The starting design is a helical minibinder of 64 residues that, as modelled, finds no reliable position on its target, an anti-sigma factor antagonist from Streptomyces. All structures and outcomes described here are computed, and none is measured.

Target sequence: MLRAHVRHADTAVVRLPTEVDYGNAPDIGARCEDLIKEGCGTLVLDASEVQYLDSSGVSMIITLSRALDHHAGTLRLAALSDHYQQVWRLLGLDTLLPVVPTVHAALDGRVTGTCADTADSLDHA

Starting binder sequence: SEAREAFRILINVADDAERTGVPEEEFEDFPRSVKRISKMNPAQKLRSAREVKAEALRNAAARQ

Computed backbone of the complex, before any changes:
Amino acid sequence: MLRAHVRHADTAVVRLPTEVDYGNAPDIGARCEDLIKEGCGTLVLDASEVQYLDSSGVSMIITLSRALDHHAGTLRLAALSDHYQQVWRLLGLDTLLPVVPTVHAALDGRVTGTCADTADSLDHA
Amino acid sequence: SEAREAFRILINVADDAERTGVPEEEFEDFPRSVKRISKMNPAQKLRSAREVKAEALRNAAARQ
């Protein structure tokens, strides 16, 4: 399920669903563009749950990157699988839109170096 | 549009290459080709993307 989840000043984090394809990429893109229009200066796409990403999904991400550039904002892509990181490299996108290993890294601008909170949505099972 | 279709073709070529395990050496010029194509007008983008796809298919056939 797609949702914006964090607004620190003008940063929003959007978690991408397990599959991003022709069927949902336009809708995901439109909702993210609404965040940009609402003044989001940094958009973090959390790809940690993504298991399938087709050409529509890649195109959507690039379109969002260009839209943010147009508004003097930034797109950051976090936690993309090794498979799709290699696809990213083959397309030459790794220099234009680098992939960071975690959402925490995507948010880390000047955070104190120790974020040891294993937090939590900690599952107590 | 022709430009959007061209990019879709290039993405599919990259995805297929990674899925089938094409050696990186065989595709090392692909990022440069994508960058070159991105600067073309829409009609030429589509034509060039189709040529890249055709070459990828020929290379795949030669590996078999």

Each mutant is built on, and compared with, the best design so far, called the template. All swaps are in the binder.

The first mutant carries F27K in helix 2, where the original phenylalanine has no contacts that can be assigned. Put simply, F27K is predicted to make the binder stick far more tightly. The binder now takes a defined pose, with Lys27 against target Leu90. Lysine may suit this spot because its hydrocarbon stem can cover the leucine while its polar tip stays in water. This mutant becomes the template.

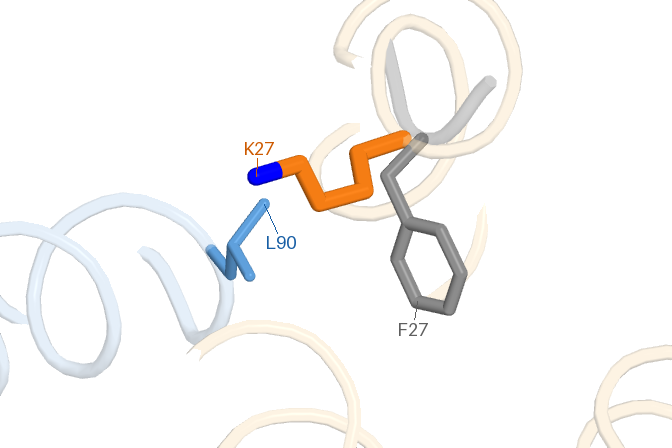
F27K beside target Leu90, with the old binder overlaid on the new pose, the old side chain gray, the new one orange and the target blue. Here and below, any dashes link polar atoms that lie close in one sampled model; the text goes by what most predictions agree on, which may be fewer bonds.

L10V shortens a helix 1 leucine that only grazes target Leu91. With this swap, predicted binding comes out far weaker than for the template, and no clear pose remains. So marginal a contact hardly explains the loss; β-branched valine may instead disturb the binder's helix or core.

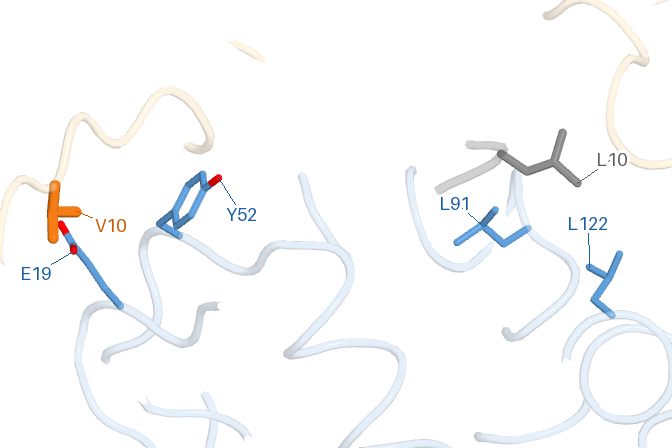
L10V overlaid on the template's pose, with target Glu19, Tyr52, Leu91 and Leu122.

R19Q+K45L changes binder Arg19, which brushes target His83 from helix 1, and Lys45, which sits in helix 3 without a lasting target contact. The pair greatly weakens modelled binding and leaves the placement uncertain. Both swaps remove a positive charge, but their effects cannot be separated.

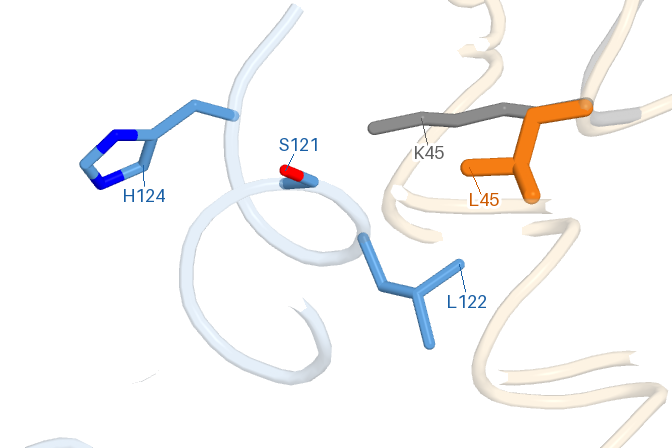
K45L overlaid on the template's pose, with target Ser121, Leu122 and His124.

In A14M+F30L, the helix 1 alanine being replaced rests on target Leu90 and Leu91, and the helix 2 phenylalanine on Leu90. Edited this way, the binder is expected to bind far less strongly. It has no dependable pose. Methionine may overfill the space that alanine occupies, though neither swap is tested alone.

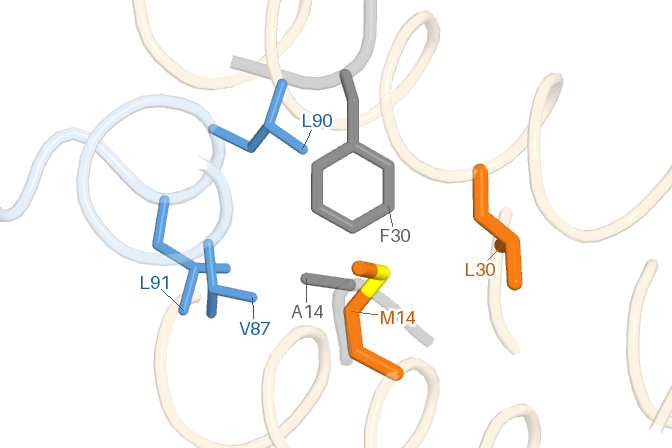
A14M+F30L with target Val87, Leu90 and Leu91.

R19Y puts an aromatic ring in place of the arginine that skims target His83. This swap sharply lowers predicted affinity, and the binder no longer settles on the target. The faint contact offers little explanation, so arginine may matter more for its charge or for the binder's fold.

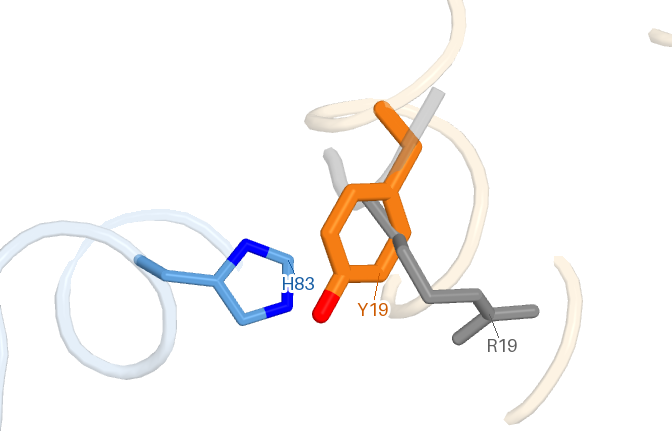
R19Y with target His83.

K45H alters only the helix 3 lysine, which has no steady partner on the target. In short, the modelled binder holds far less tightly and loses its defined position. The interface contacts do not account for this.

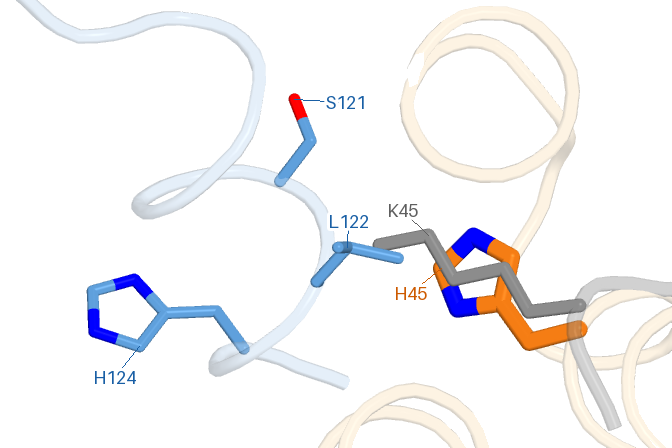
K45H overlaid on the template's pose, with target Ser121, Leu122 and His124.

E18R reverses the charge of a helix 1 glutamate lying against target Gln86, Val87 and Leu90. With arginine, computed binding is far weaker than the template's, and the pose is unresolved. A longer, positive side chain probably fits poorly against this partly nonpolar stretch of target helix.

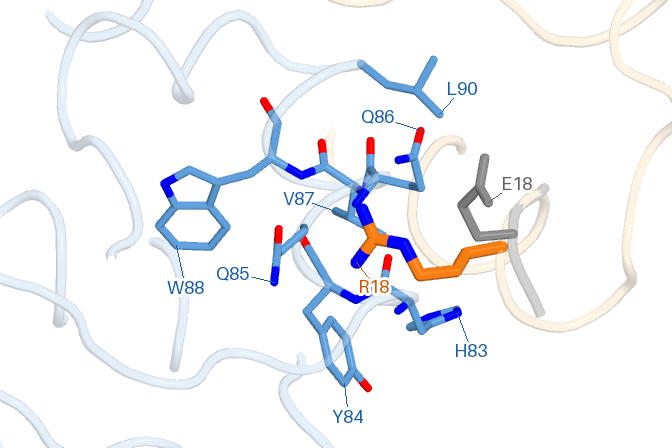
E18R overlaid on the template's pose, with target residues including His83, Gln86, Val87 and Leu90.

A3L enlarges an alanine near the start of helix 1 that makes no persistent target contact. The swap greatly weakens predicted binding. No trustworthy pose emerges, and the contacts suggest no cause.

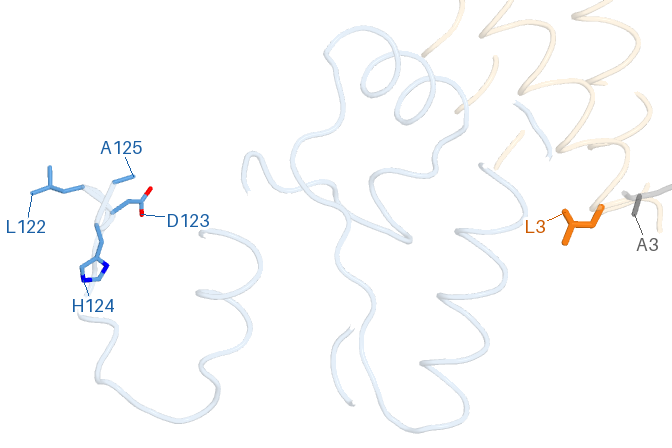
A3L with target Leu122, Asp123, His124 and Ala125.

L10M returns to the binder leucine at the fringe of target Leu91. If it becomes methionine, the binder is expected to bind about as strongly. Met10 keeps the same glancing contact, and the template retains leucine. Unlike valine, methionine shares leucine's reach and liking for helices, which may be what this position requires.

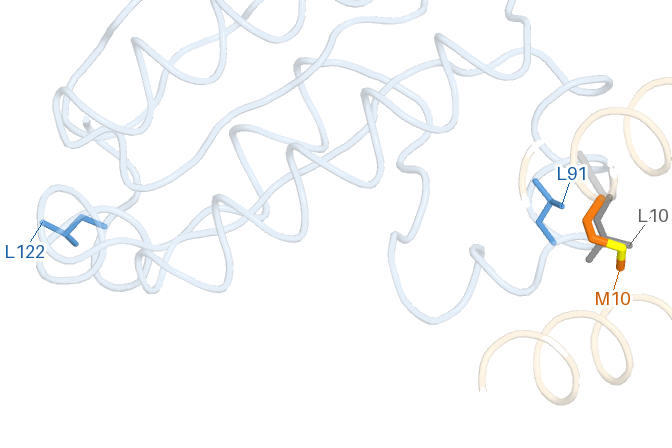
L10M with target Leu91 and Leu122.

A3Y+I11S alters two helix 1 residues, the noncontacting Ala3 and Ile11, which nestles against target Ser55, Val58 and Leu91. Predicted affinity falls steeply, and the binder has no clear placement. Serine plausibly gives up useful nonpolar packing, but the A3L result warns that the tyrosine could also be responsible.

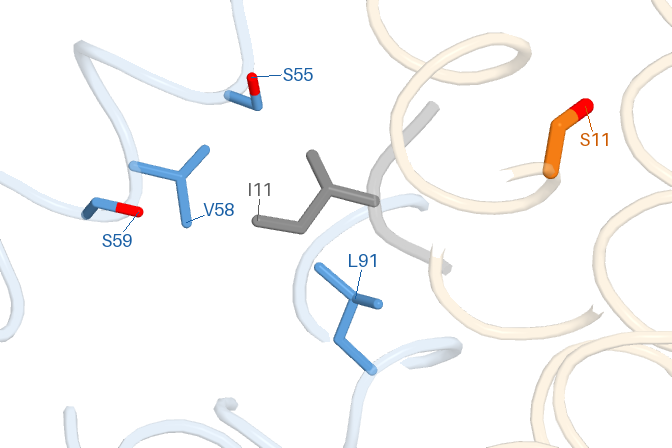
I11S overlaid on the template's pose, with target Ser55, Val58, Ser59 and Leu91.

P31W replaces a helix 2 proline that leans on target Leu90. Simply stated, the binder is predicted to stick far less tightly. Its pose becomes uncertain, perhaps because the broad, rigid indole finds no room beside the target helix.

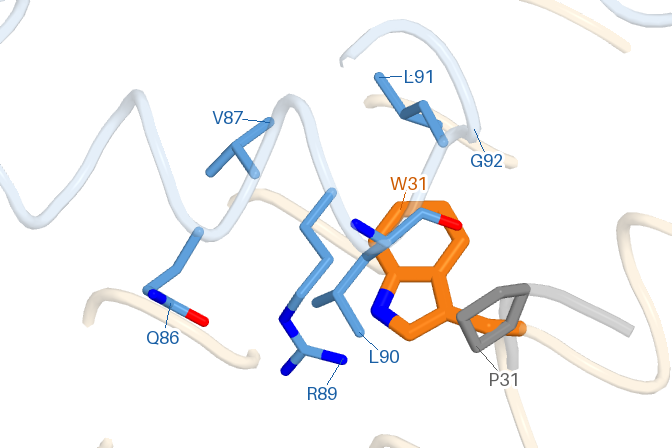
P31W overlaid on the template's pose, with target residues including Arg89, Leu90 and Leu91.

E18D keeps the charge but shortens the side chain that meets target Gln86, Val87 and Leu90. With aspartate, modelled binding comes out far weaker, without a settled pose. Aspartate offers less hydrocarbon for packing and is less at home in a helix, and either could contribute.

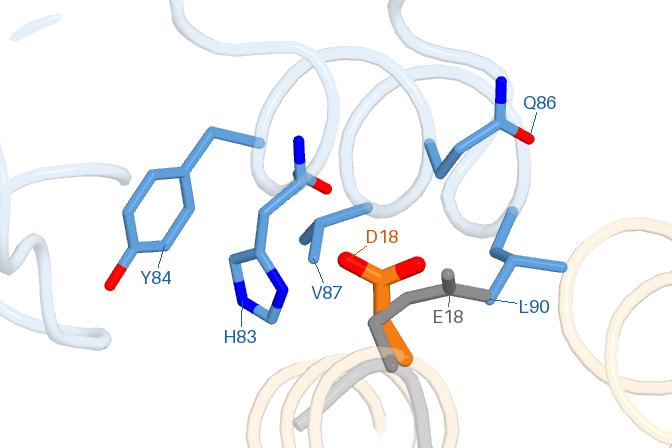
E18D overlaid on the template's pose, with target His83, Tyr84, Gln86, Val87 and Leu90.

E18V+P31Q changes that same glutamate together with the proline on target Leu90. The two swaps strengthen predicted binding. Binder Val18 sits against target His83, Gln86 and Val87, while Gln31 keeps the Leu90 contact and hydrogen bonds to the backbone of target Arg89. Binder Phe30 also reaches target Leu91. Removing a charge from a partly nonpolar surface and adding a hydrogen bond may both help, in unknown proportions. Both swaps enter the template.

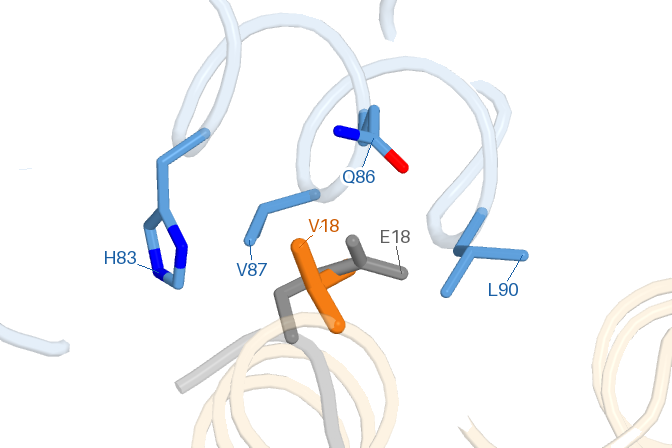
E18V with target His83, Gln86, Val87 and Leu90.

V18T puts a hydroxyl in place of a methyl on the valine facing target His83, Gln86 and Val87. So edited, the binder is expected to bind about as strongly. Thr18 keeps target His83 and Gln86 but loses Val87, suggesting that a compact, uncharged side chain matters more than that one contact. Valine stays in the template.

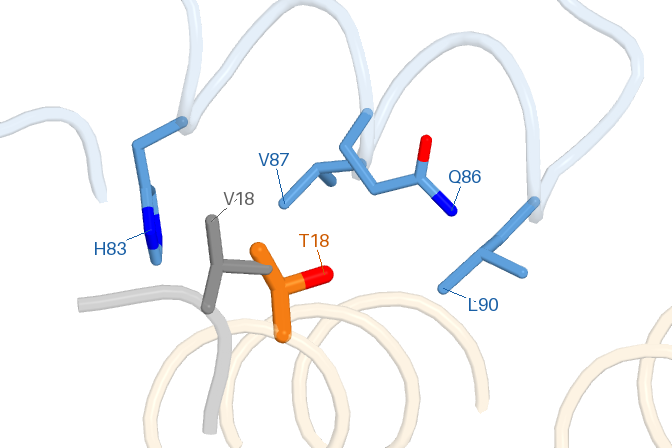
V18T with target His83, Gln86, Val87 and Leu90.

F30L+Q31M replaces the phenylalanine covering target Leu90 and Leu91 and the glutamine that touches Leu90 and bonds to the Arg89 backbone. Predicted affinity is essentially unchanged. Binder Leu30 retains only Leu90, and Met31 trades the hydrogen bond for packing against Arg89 as well as Leu90. A new salt bridge between binder Glu24 and target Arg89 may offset the losses. Tolerance of leucine here casts suspicion on A14M in the earlier pair, although the background differs. Neither swap is kept.

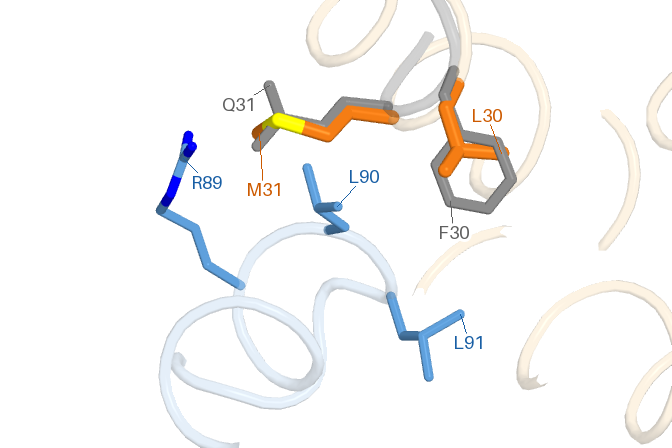
F30L+Q31M with target Arg89, Leu90 and Leu91.

I11F sets an aromatic ring where the helix 1 isoleucine meets target Ser55, Val58 and Leu91. Put simply, the binder is predicted to stick more tightly. Phe11 keeps those partners and adds target Leu53, Asp54 and Val87. The pose shifts, and binder Phe7 leaves target Ile62 while gaining Ser55 and Leu91. The larger side chain probably fills the space between the target's loop and helices more completely. I11F joins the template.

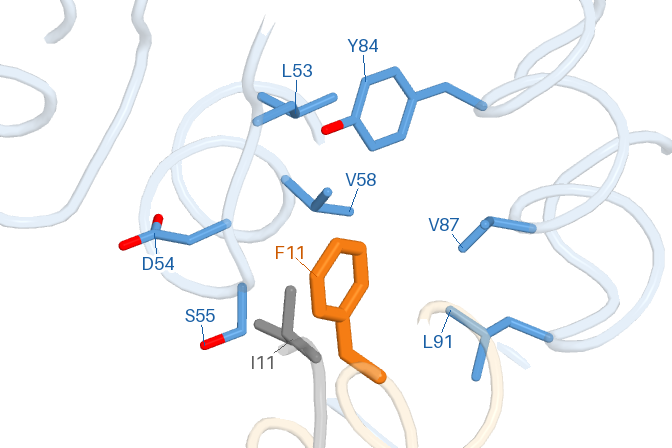
I11F with target Leu53, Asp54, Ser55, Val58, Tyr84, Val87 and Leu91.

F7S removes a helix 1 ring lying across target Ser55, Val58, Leu91 and Leu122. With serine, computed binding comes out about equal to the template's, although Ser7 merely brushes target Ser55. The ring's contacts appear dispensable, possibly because binder Phe11 covers much of the same surface. The template keeps Phe7.

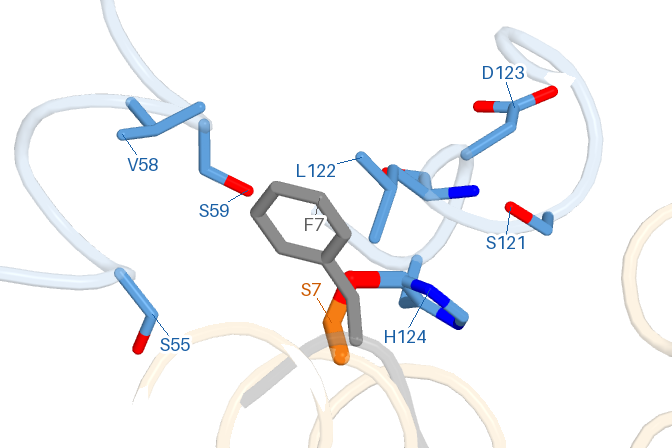
F7S with target residues including Ser55, Val58, Ser59 and Leu122.

V34Y enlarges a helix 2 valine in contact with target Leu91 and Leu122. The swap leaves predicted binding much as it is and is not carried forward. Tyr34 touches only target Leu91, so its extra bulk seems to add no useful packing.

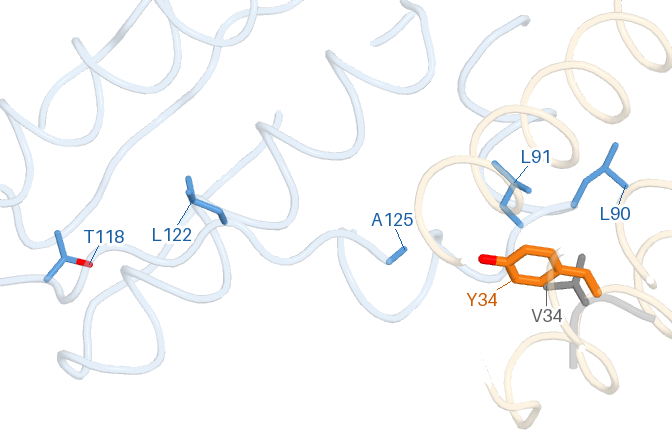
V34Y with target Leu90, Leu91, Thr118, Leu122 and Ala125.

K27Y+K45M exchanges two binder lysines, the first resting on target Leu90 and the second lacking a stable contact. Edited this way, the binder is expected to bind about as strongly, and the template stands. Tyr27 still meets target Leu90, and Met45 gains no partner. Like lysine and unlike the original phenylalanine, tyrosine has a polar tip, which may explain its acceptance. The contacts do not show why position 45 takes methionine here but not histidine in an earlier template.

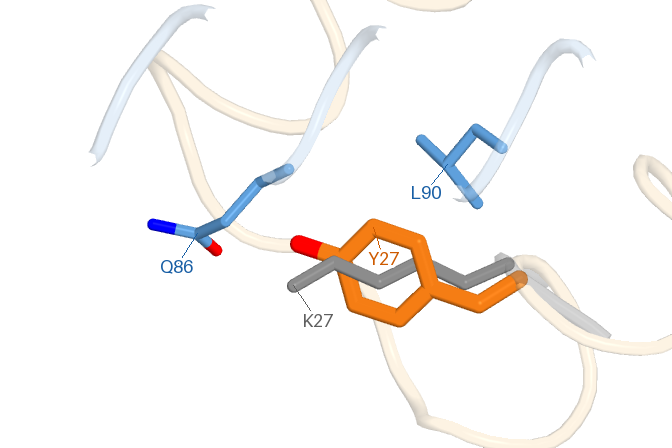
K27Y with target Gln86 and Leu90.

The best design overall is I11F+E18V+F27K+P31Q, which ranks far above the start and has a confidently predicted interface.

Final binder sequence: SEAREAFRILFNVADDAVRTGVPEEEKEDFQRSVKRISKMNPAQKLRSAREVKAEALRNAAARQ

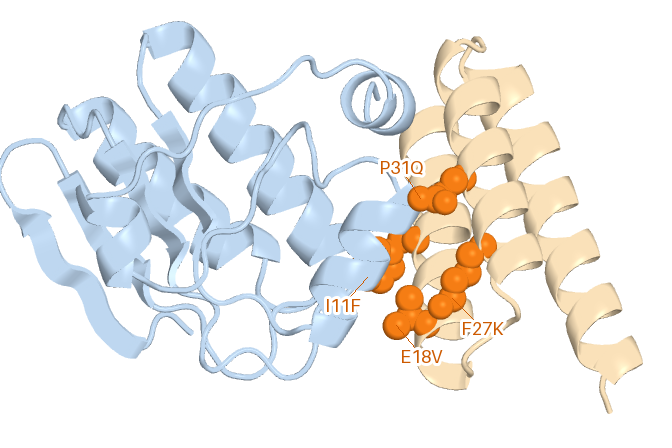
The final complex, with the target pale blue, the binder pale orange and the side chains that differ from the start as orange spheres.

The predictions favor a binder whose first two helices cover target Leu90 and Leu91 with nonpolar surface, supplied here by Phe11, Ala14, Phe30, Val34 and the stems of Lys27 and Gln31. Binder position 11 does best with an aromatic ring that extends to target Leu53 and Val87. Position 18 suits a compact, uncharged residue, position 27 a long side chain with a polar end, and position 31 a flexible one such as glutamine or methionine. Around this patch, binder Asp15 hydrogen bonds to target His83, Gln31 bonds to the target Arg89 backbone, and Arg8 rests on target Ser55. Binder positions 7 and 34 tolerate substantial changes in size once Phe11 is present.

The predictions disfavor arginine or aspartate at binder position 18, tryptophan at 31 and valine at 10, and less certainly serine at 11 and methionine at 14. They also counsel care at positions 3, 19 and 45, where swaps can cost the modelled pose despite little or no contact with the target.